# Side-chain changes in a nanobody against an AlpA family phage regulatory protein

The target, an AlpA family phage regulatory protein: MEPTTRKLHNLKTVSSLLDMSAPTIYRRIKNDPNFPKPHLVGGNNFWTDAQINDYIERIESGCYSS

The starting nanobody, numbered sequentially like the target: QVQLQESGGGLVQAGGSLRLSCAASGSFSIFIYMGWYRQAPGKEREQVAGIDSNGGTDYADSVKGRFTISRDNDTVYLQMNSLKPEDTAVYYCAAIDELGDNPDDDFDYWGQGTQVTVSS

Predicted complex (target, then binder):
């Protein structure tokens, strides 16, 4: 059974989780088609747990190439 | 070359409001992300707010509910309400150009800054 807890992460949290600055994150959004793009929720940008976990998992497995 | 120019800074009493503007001049550009940063004397520059090309926004915890970022084409605004003395700083506009490729892990453009001073 999948975990039922899902969290939204703002830019500050994503920056901390990935150890990336805001410029780096937005440059990755521009330049890397596999980098997760934010969702607009109530006028604010958020990333889901699934987006962040999937990105990290792909890095760990070596599935991403630049 | 694109230049960012901030305006709207000044002296205001605590509880007051200011509206900052940041306009691009020079060659035409499309910005994928624009933001406001601030730096008080003796402190590191910190993010205040940002807005992407889809209208999505981000705010520092210290300004949530008081500051609103908005965008009209290549002009970005920061509406600052309920100002506190702790908001005193030089405010900078920054942008990431769709066609830019800054190798230094930094914004493509920074403005020269505008002083905001909040007296108690």
């Amino acid at each position: 059974m999948e975990p039922t807890t899902r969290k939204l992460h703002n830019l500050k949290t994503v920056s901390s989780l990935l150890d990336m600055s805001a410029p780096t994150i937005y440059r990755r959004i521009k330049n890397d088609p596999n980098f997760p793009k934010p969702h607009l929720v109530g006028g604010n940008n958020f990333w889901t747990d699934a987006q962040i976990n999937d990105y990290i998992e792909r890095i760990e497995s070596g599935c991403y190439s630049s | 070359q694109v230049q960012l120019q901030e305006s709207g800074g000044g002296l205001v009493q605590a509880g007051g409001s200011l509206r900052l503007s940041c306009a691009a001049s020079g060659s035409f550009s499309i910005f994928i992300y624009m933001g406001w940063y601030r730096q008080a004397p003796g402190k590191e520059r910190e993010q205040v707010a940002g807005i992407d090309s889809n209208g999505g926004t981000d705010y520092a915890d210290s300004v949530k509910g008081r500051f609103t970022i908005s965008r009209d084409n290549d002009t970005v605004y920061l509406q600052m309400n309920s100002l506190k003395p702790e908001d005193t700083a030089v405010y900078y506009c920054a942008a990431i150009d769709e066609l830019g490729d800054n190798p230094d892990d930094d914004f493509d453009y920074w403005g020269q800054g505008t002083q905001v001073t909040v007296s108690s």

All structures and binding effects described here are computed predictions rather than measurements.

## Y33R and G56M

The starting nanobody is the first baseline, the best design so far. Its Y33, in CDR1, packs against the target's helical residues L11 and Y26, while G56, in CDR2, grazes target L40, G43 and N45. Replacing both decreases predicted affinity sharply, and no reliable binding pose emerges. A charge against nonpolar side chains or extra bulk at the glycine could be responsible.

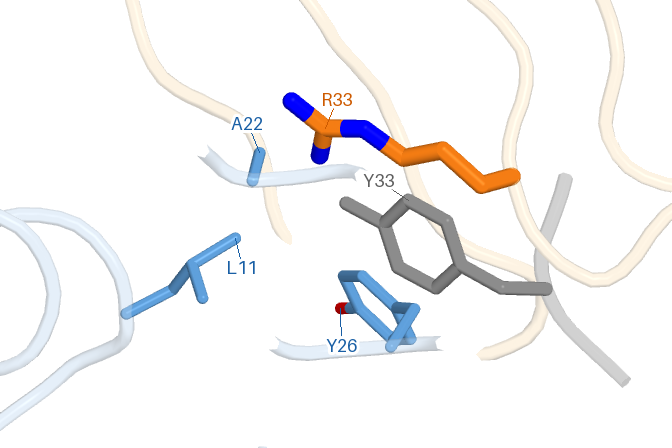
Y33R beside target L11, A22 and Y26, with the old side chain gray, the new one orange and target residues blue. These views use one predicted model apiece and draw its polar contacts as dashes; the text follows the consensus of the predictions, so the two can differ.

## Y33R and D108E

This candidate pairs the same change at Y33 with a longer acid at CDR3's D108, which forms a salt bridge with target R27. Again predicted affinity decreases steeply and the pose is uncertain. Glutamate conserves the charge, so suspicion falls on the recurring arginine, a poor substitute for an aromatic ring against L11 and Y26.

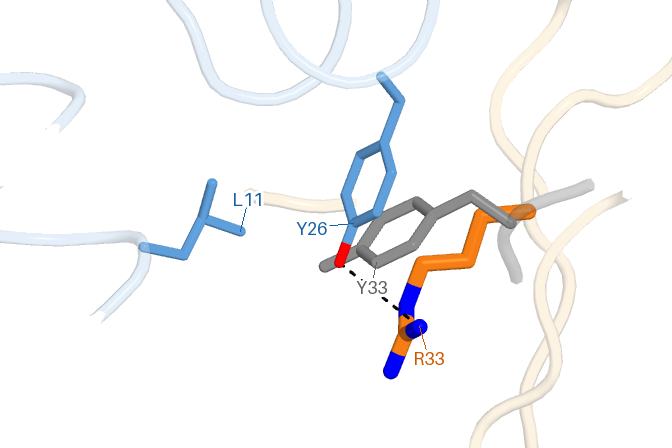
Y33R with target L11 and Y26.

## D106E

In CDR3, D106 hydrogen-bonds through its backbone to target R27. With glutamate here, predicted affinity is essentially unchanged. The bond survives, and the binder's I96 and P103 gain contacts with R27 and its D104 with T24. However, G100 loses its bond to target K30, and D105 its bonds to S21 and T24, so gains and losses may cancel.

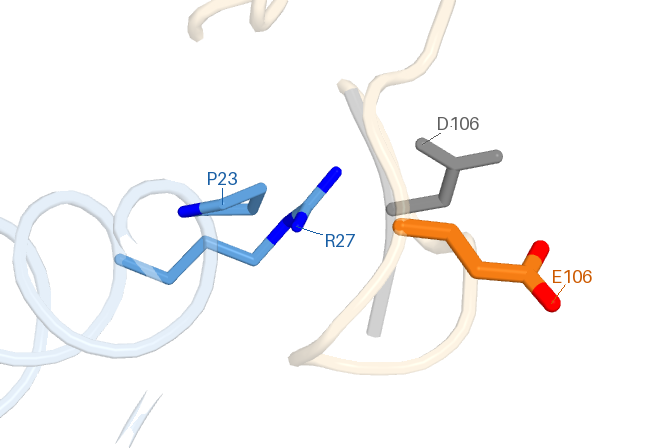
D106E near target P23 and R27.

## T57I

CDR2's T57 pairs backbone to backbone with target G43 and N45, and makes further hydrogen bonds to G43 and N44. Isoleucine leaves predicted affinity about level. Only the backbone pairing with G43 remains, suggesting that the threonine hydroxyl is dispensable.

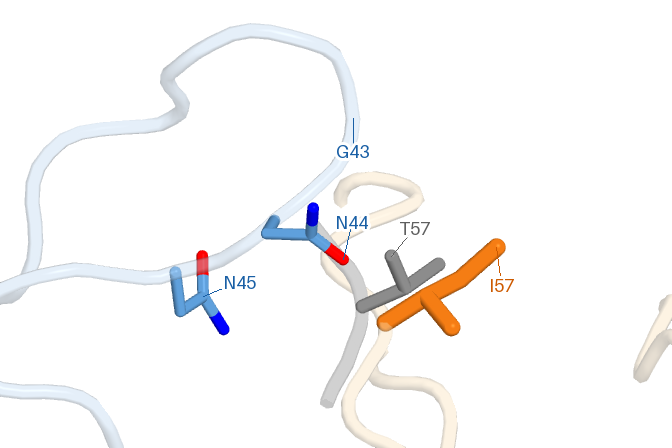
T57I alongside target G43, N44 and N45.

## N102Q

N102, in CDR3, only brushes target R27. Lengthening it to glutamine makes no appreciable difference to predicted affinity. Its contact stays marginal, which probably explains the tolerance. Elsewhere, I96 gains packing on R27, while G100 and D105 lose bonds to target K30 and S21, respectively.

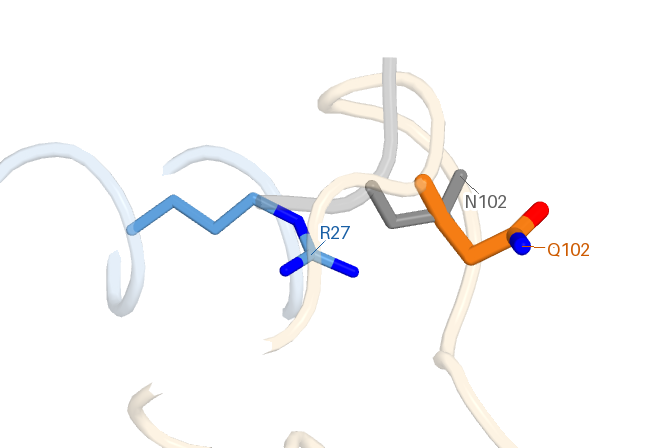
N102Q beside target R27.

## N54G and D58F

Both changes lie in CDR2, where N54 skims target L40 and D58 rests against L11. Predicted affinity holds steady. G54 remains peripheral, and F58 spreads over target N10, L11 and K12, so broader contact brings no evident benefit in this pairing.

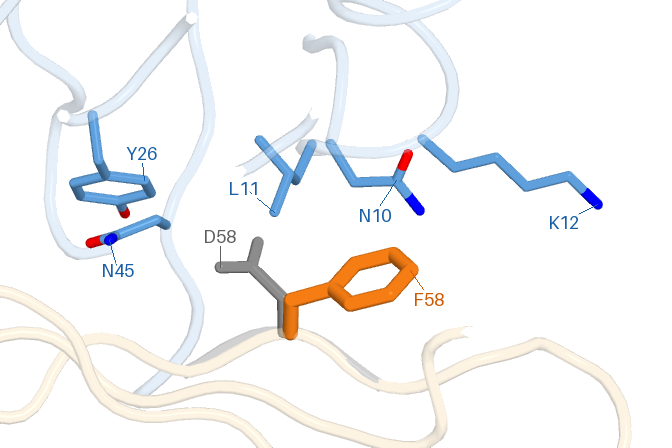
D58F among target N10, L11, K12, Y26 and N45.

## D97G

CDR3's D97 makes scant contact with target K30. Removing its side chain has little effect on predicted affinity. The glycine backbone bonds to K30, and P103 and D104 gain bonds to target R27 and T24, respectively, while D105 releases S21 and T24. The loop appears to exchange comparable interactions.

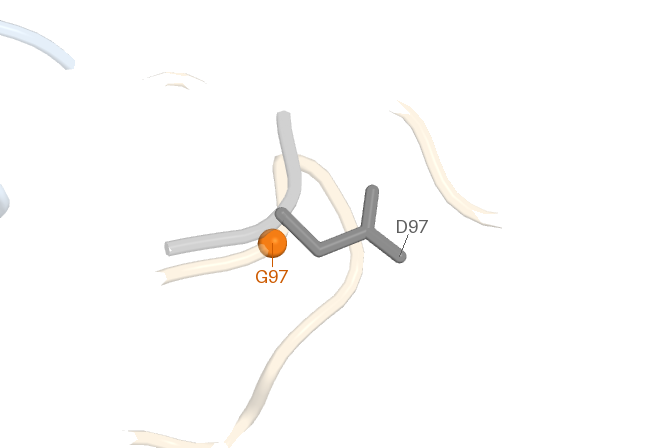
D97G, with no target residue close enough to be drawn.

## Y33F and D52W

Here Y33, which packs on target L11 and Y26, loses its hydroxyl. Tryptophan replaces CDR2's D52, which lies against Y26 and hydrogen-bonds to N45. Predicted affinity decreases, and the pose cannot be assigned with confidence. The large indole may crowd Y26, although the missing hydroxyl could also matter.

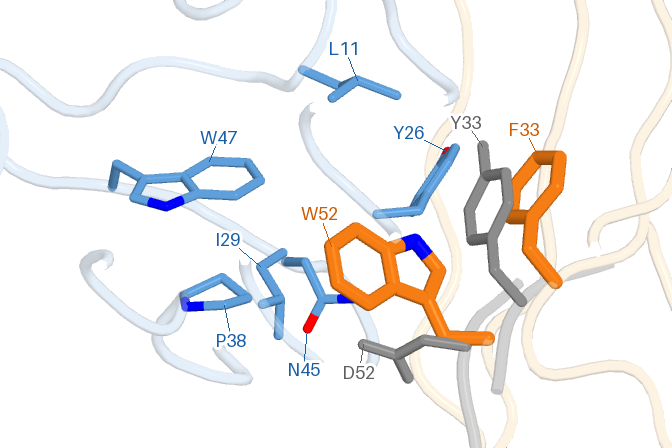
D52W and Y33F amid target L11, Y26, I29, P38, N45 and W47.

## N102S

Serine shortens N102, at the fringe of target R27. The candidate matches the baseline in predicted affinity. S102 is just as peripheral, and D104 gains bonds and packing at target T24 as D105 loses its bonds to S21 and T24, apparently another even trade.

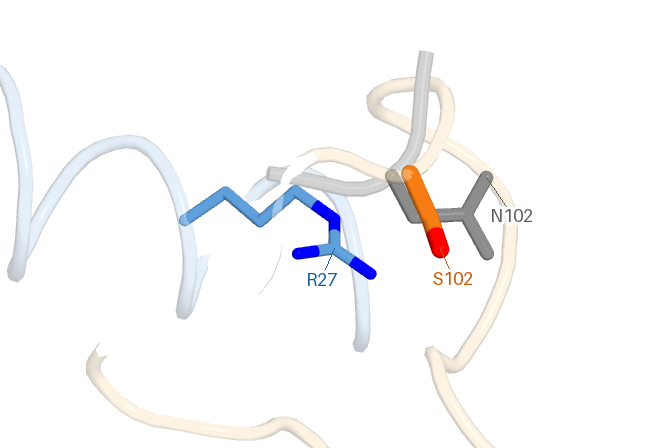
N102S near target R27.

## L99E and D108S

These CDR3 changes add an acid at L99, which grazes target K30, and remove the one that pairs D108 with R27. Predicted affinity scarcely moves. E99 finds no stable partner, the salt bridge disappears, and G100 loses its bond to K30. New packing by I96 and N102 on R27, and by E98 on K30, may compensate.

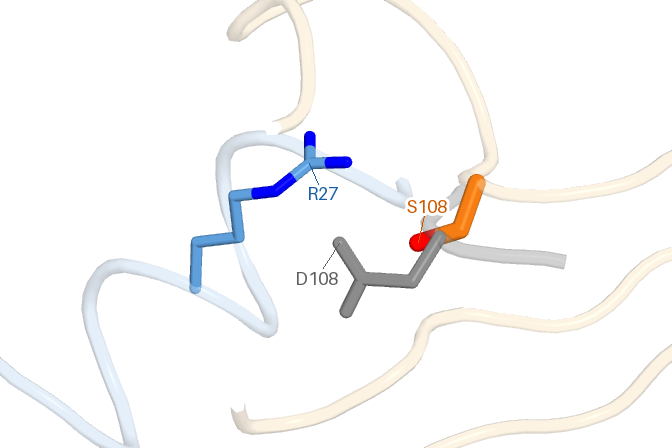
D108S beside target R27.

## G56T and N102W

Two lightly engaged residues grow: G56, near target L40, G43 and N45, and N102, near R27. The result is a decrease in predicted affinity, without a dependable pose. Threonine may not fit against the target's strands, but this pair alone cannot apportion the loss.

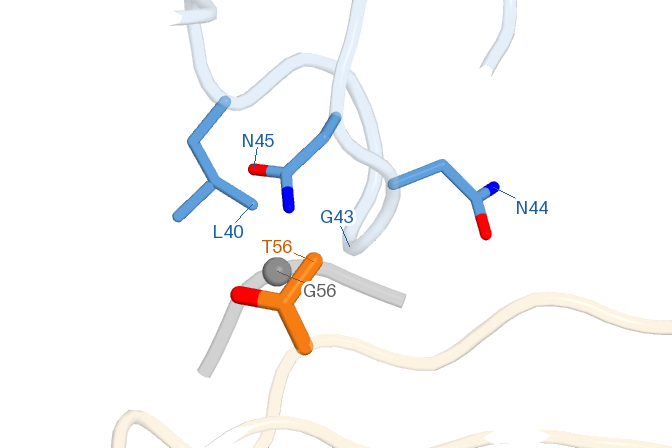
G56T with target L40, G43, N44 and N45.

## N54F

An aromatic ring replaces N54, which makes only glancing contact with target L40. Predicted affinity stays where it was. F54 has no persistent partner, so its hydrophobic surface probably goes unused. G100 also loses its bond to target K30.

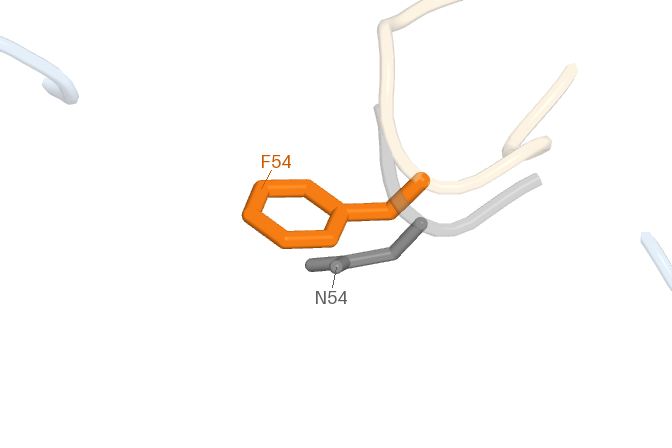
N54F, with no target residue near enough to show.

## L99A

This change trims L99, at the edge of target K30. No meaningful shift in predicted affinity follows. Alanine keeps the same faint contact, implying that the leucine contributes little.

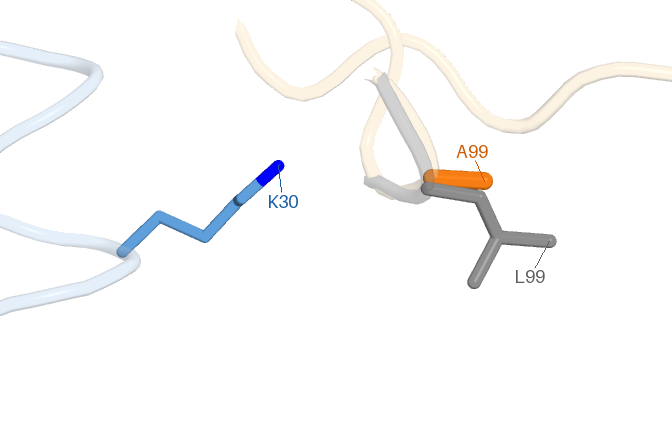
L99A near target K30.

## N102W

Tryptophan now replaces N102, on the margin of target R27, by itself. Predicted affinity remains comparable to the baseline. The ring hardly engages R27, and D105 loses its bonds to target S21 and T24. This tolerance points to G56T as the likely cause of the earlier paired loss.

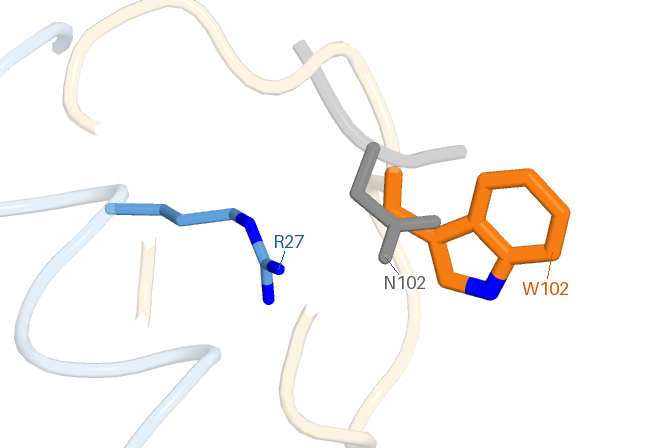
N102W beside target R27.

## T57I and F107Y

The change at T57, which bonds to target G43, N44 and N45, returns alongside a hydroxyl added to CDR3's F107, which packs on the helical P23. Predicted affinity increases, and this candidate becomes the baseline. I57 keeps backbone pairing with both G43 and N45, Y107 still covers P23, and D105 loses its bond to S21. Since T57I alone is neutral, tyrosine or the combination probably supplies the gain, though the contacts do not show how.

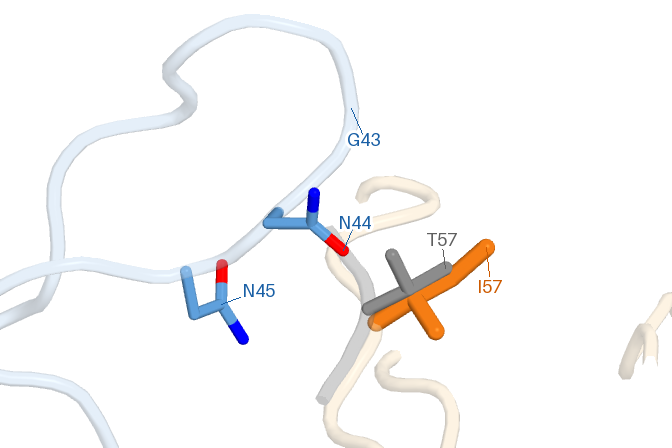
T57I against target G43, N44 and N45.

## E98L and D106E

In CDR3, E98 and D106 hydrogen-bond through their backbones to target K30 and R27, respectively. Changing them together decreases predicted affinity. Both bonds persist, L98 adds packing on K30 and I96 on R27, and D105 loses a bond to target T24. These small shifts offer no clear explanation.

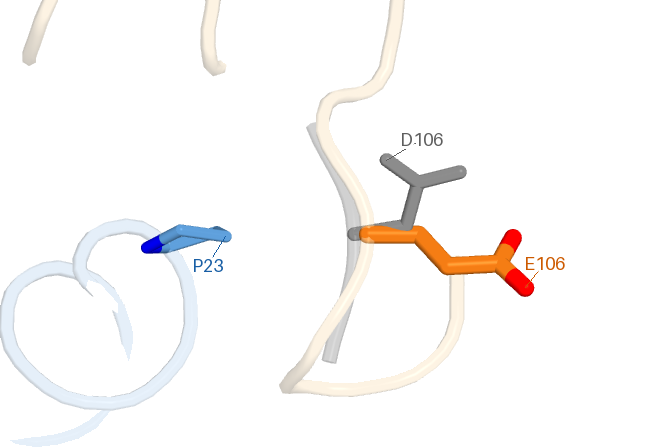
D106E near target P23.

## G56Y and D97S

Tyrosine replaces G56, close to target L40, G43 and N45, and serine replaces D97, which skims K30. A large decrease in predicted affinity follows, leaving no credible pose. Position 97 has already tolerated glycine, whereas every candidate enlarging G56 fares poorly, so crowding at 56 is the likelier cause.

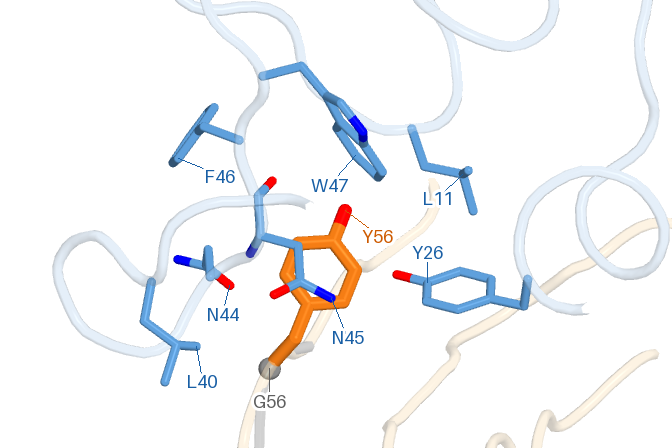
G56Y laid onto the earlier design's pose, among target L11, Y26, L40, N44, N45, F46 and W47.

## D52I and E98L

Two acids become aliphatic: D52, which contacts target Y26 and bonds to N45, and E98, whose backbone bonds to K30. Predicted affinity increases, and both changes join the baseline. I52 packs on Y26, and L98 packs on K30 in place of the bond. The binder's D58 takes over hydrogen bonding to N45, and its framework Q47 bonds to Y26. Isoleucine plausibly suits the aromatic neighbour better than aspartate without tryptophan's bulk, but neither change is tested alone.

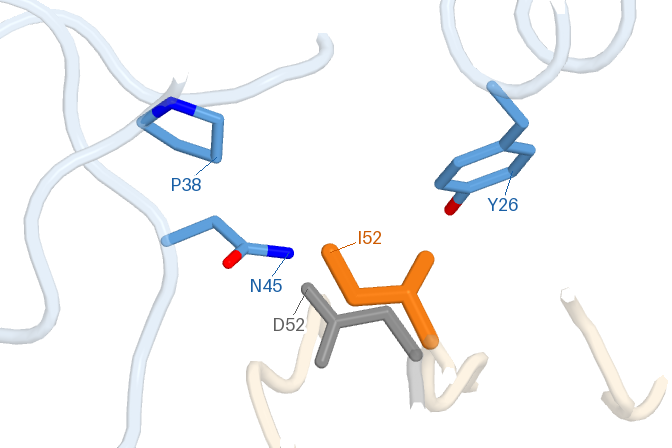
D52I beside target Y26, P38 and N45.

## D106E with I52, I57, L98 and Y107

D106, still bonded through its backbone to target R27, again becomes glutamate. This time predicted affinity increases, and the change is kept. The R27 bond remains, I52 reaches target I29, D104 packs on R27 and D105 gains a backbone bond to T24, while Y107 loses packing on Y26. The benefit seems to come from a resettled interface and to depend on the surrounding sequence, since the same change is neutral at the start and part of a loss with E98L before D52I is present.

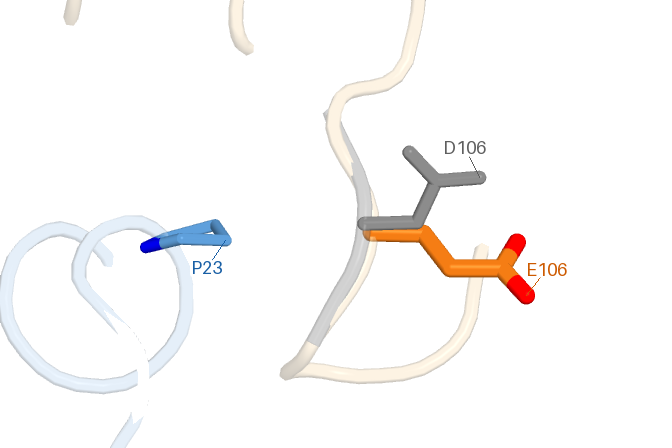
D106E with target P23.

## The resulting design

The best design overall carries D52I, T57I, E98L, D106E and F107Y. Its predicted affinity is far higher than the starting nanobody's, and its interface is modelled with confidence.

Its sequence: QVQLQESGGGLVQAGGSLRLSCAASGSFSIFIYMGWYRQAPGKEREQVAGIISNGGIDYADSVKGRFTISRDNDTVYLQMNSLKPEDTAVYYCAAIDLLGDNPDDEYDYWGQGTQVTVSS

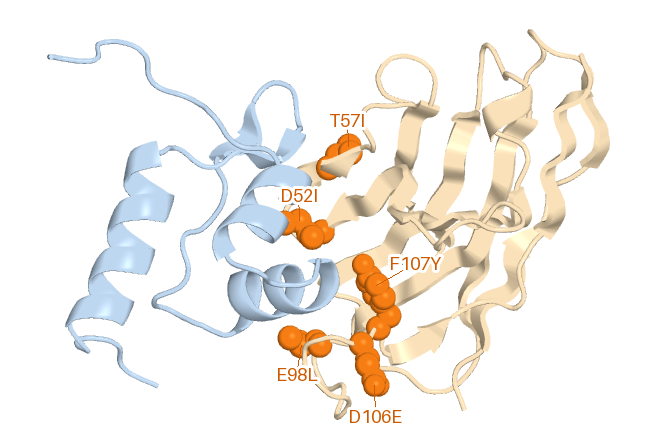
The final complex, with the target pale blue, the binder pale orange and side chains that differ from the start as orange spheres.

## What the predictions favor

The predictions favor nonpolar packing along the target's helical stretch from P23 to K30. The binder's Y33 and I52 meet Y26, with I52 also reaching I29; I32 and L98 rest on K30; I96 spans P23, Y26 and R27; and Y107 covers P23. Aromatic rings at 33 and 107 and medium aliphatic side chains at the other positions suit this surface.

Polar contacts complete the interface. The binder's Q47 and D58 bond to target Y26, D58 also bonds to N45, and the backbone at 57 pairs with G43 and N45 without needing a polar side chain. Backbone groups at 104 to 106 hold target T24 and R27, with glutamate preferred at 106 only in the final background. Acidic D104 and D108 pair with R28 and R27, respectively, although the latter bridge appears expendable.

Binder positions 54, 97, 99 and 102 tolerate changes without evident gain. Any side chain at G56, arginine at 33 and tryptophan at 52 are best avoided, with the caveat that each appears only in paired changes.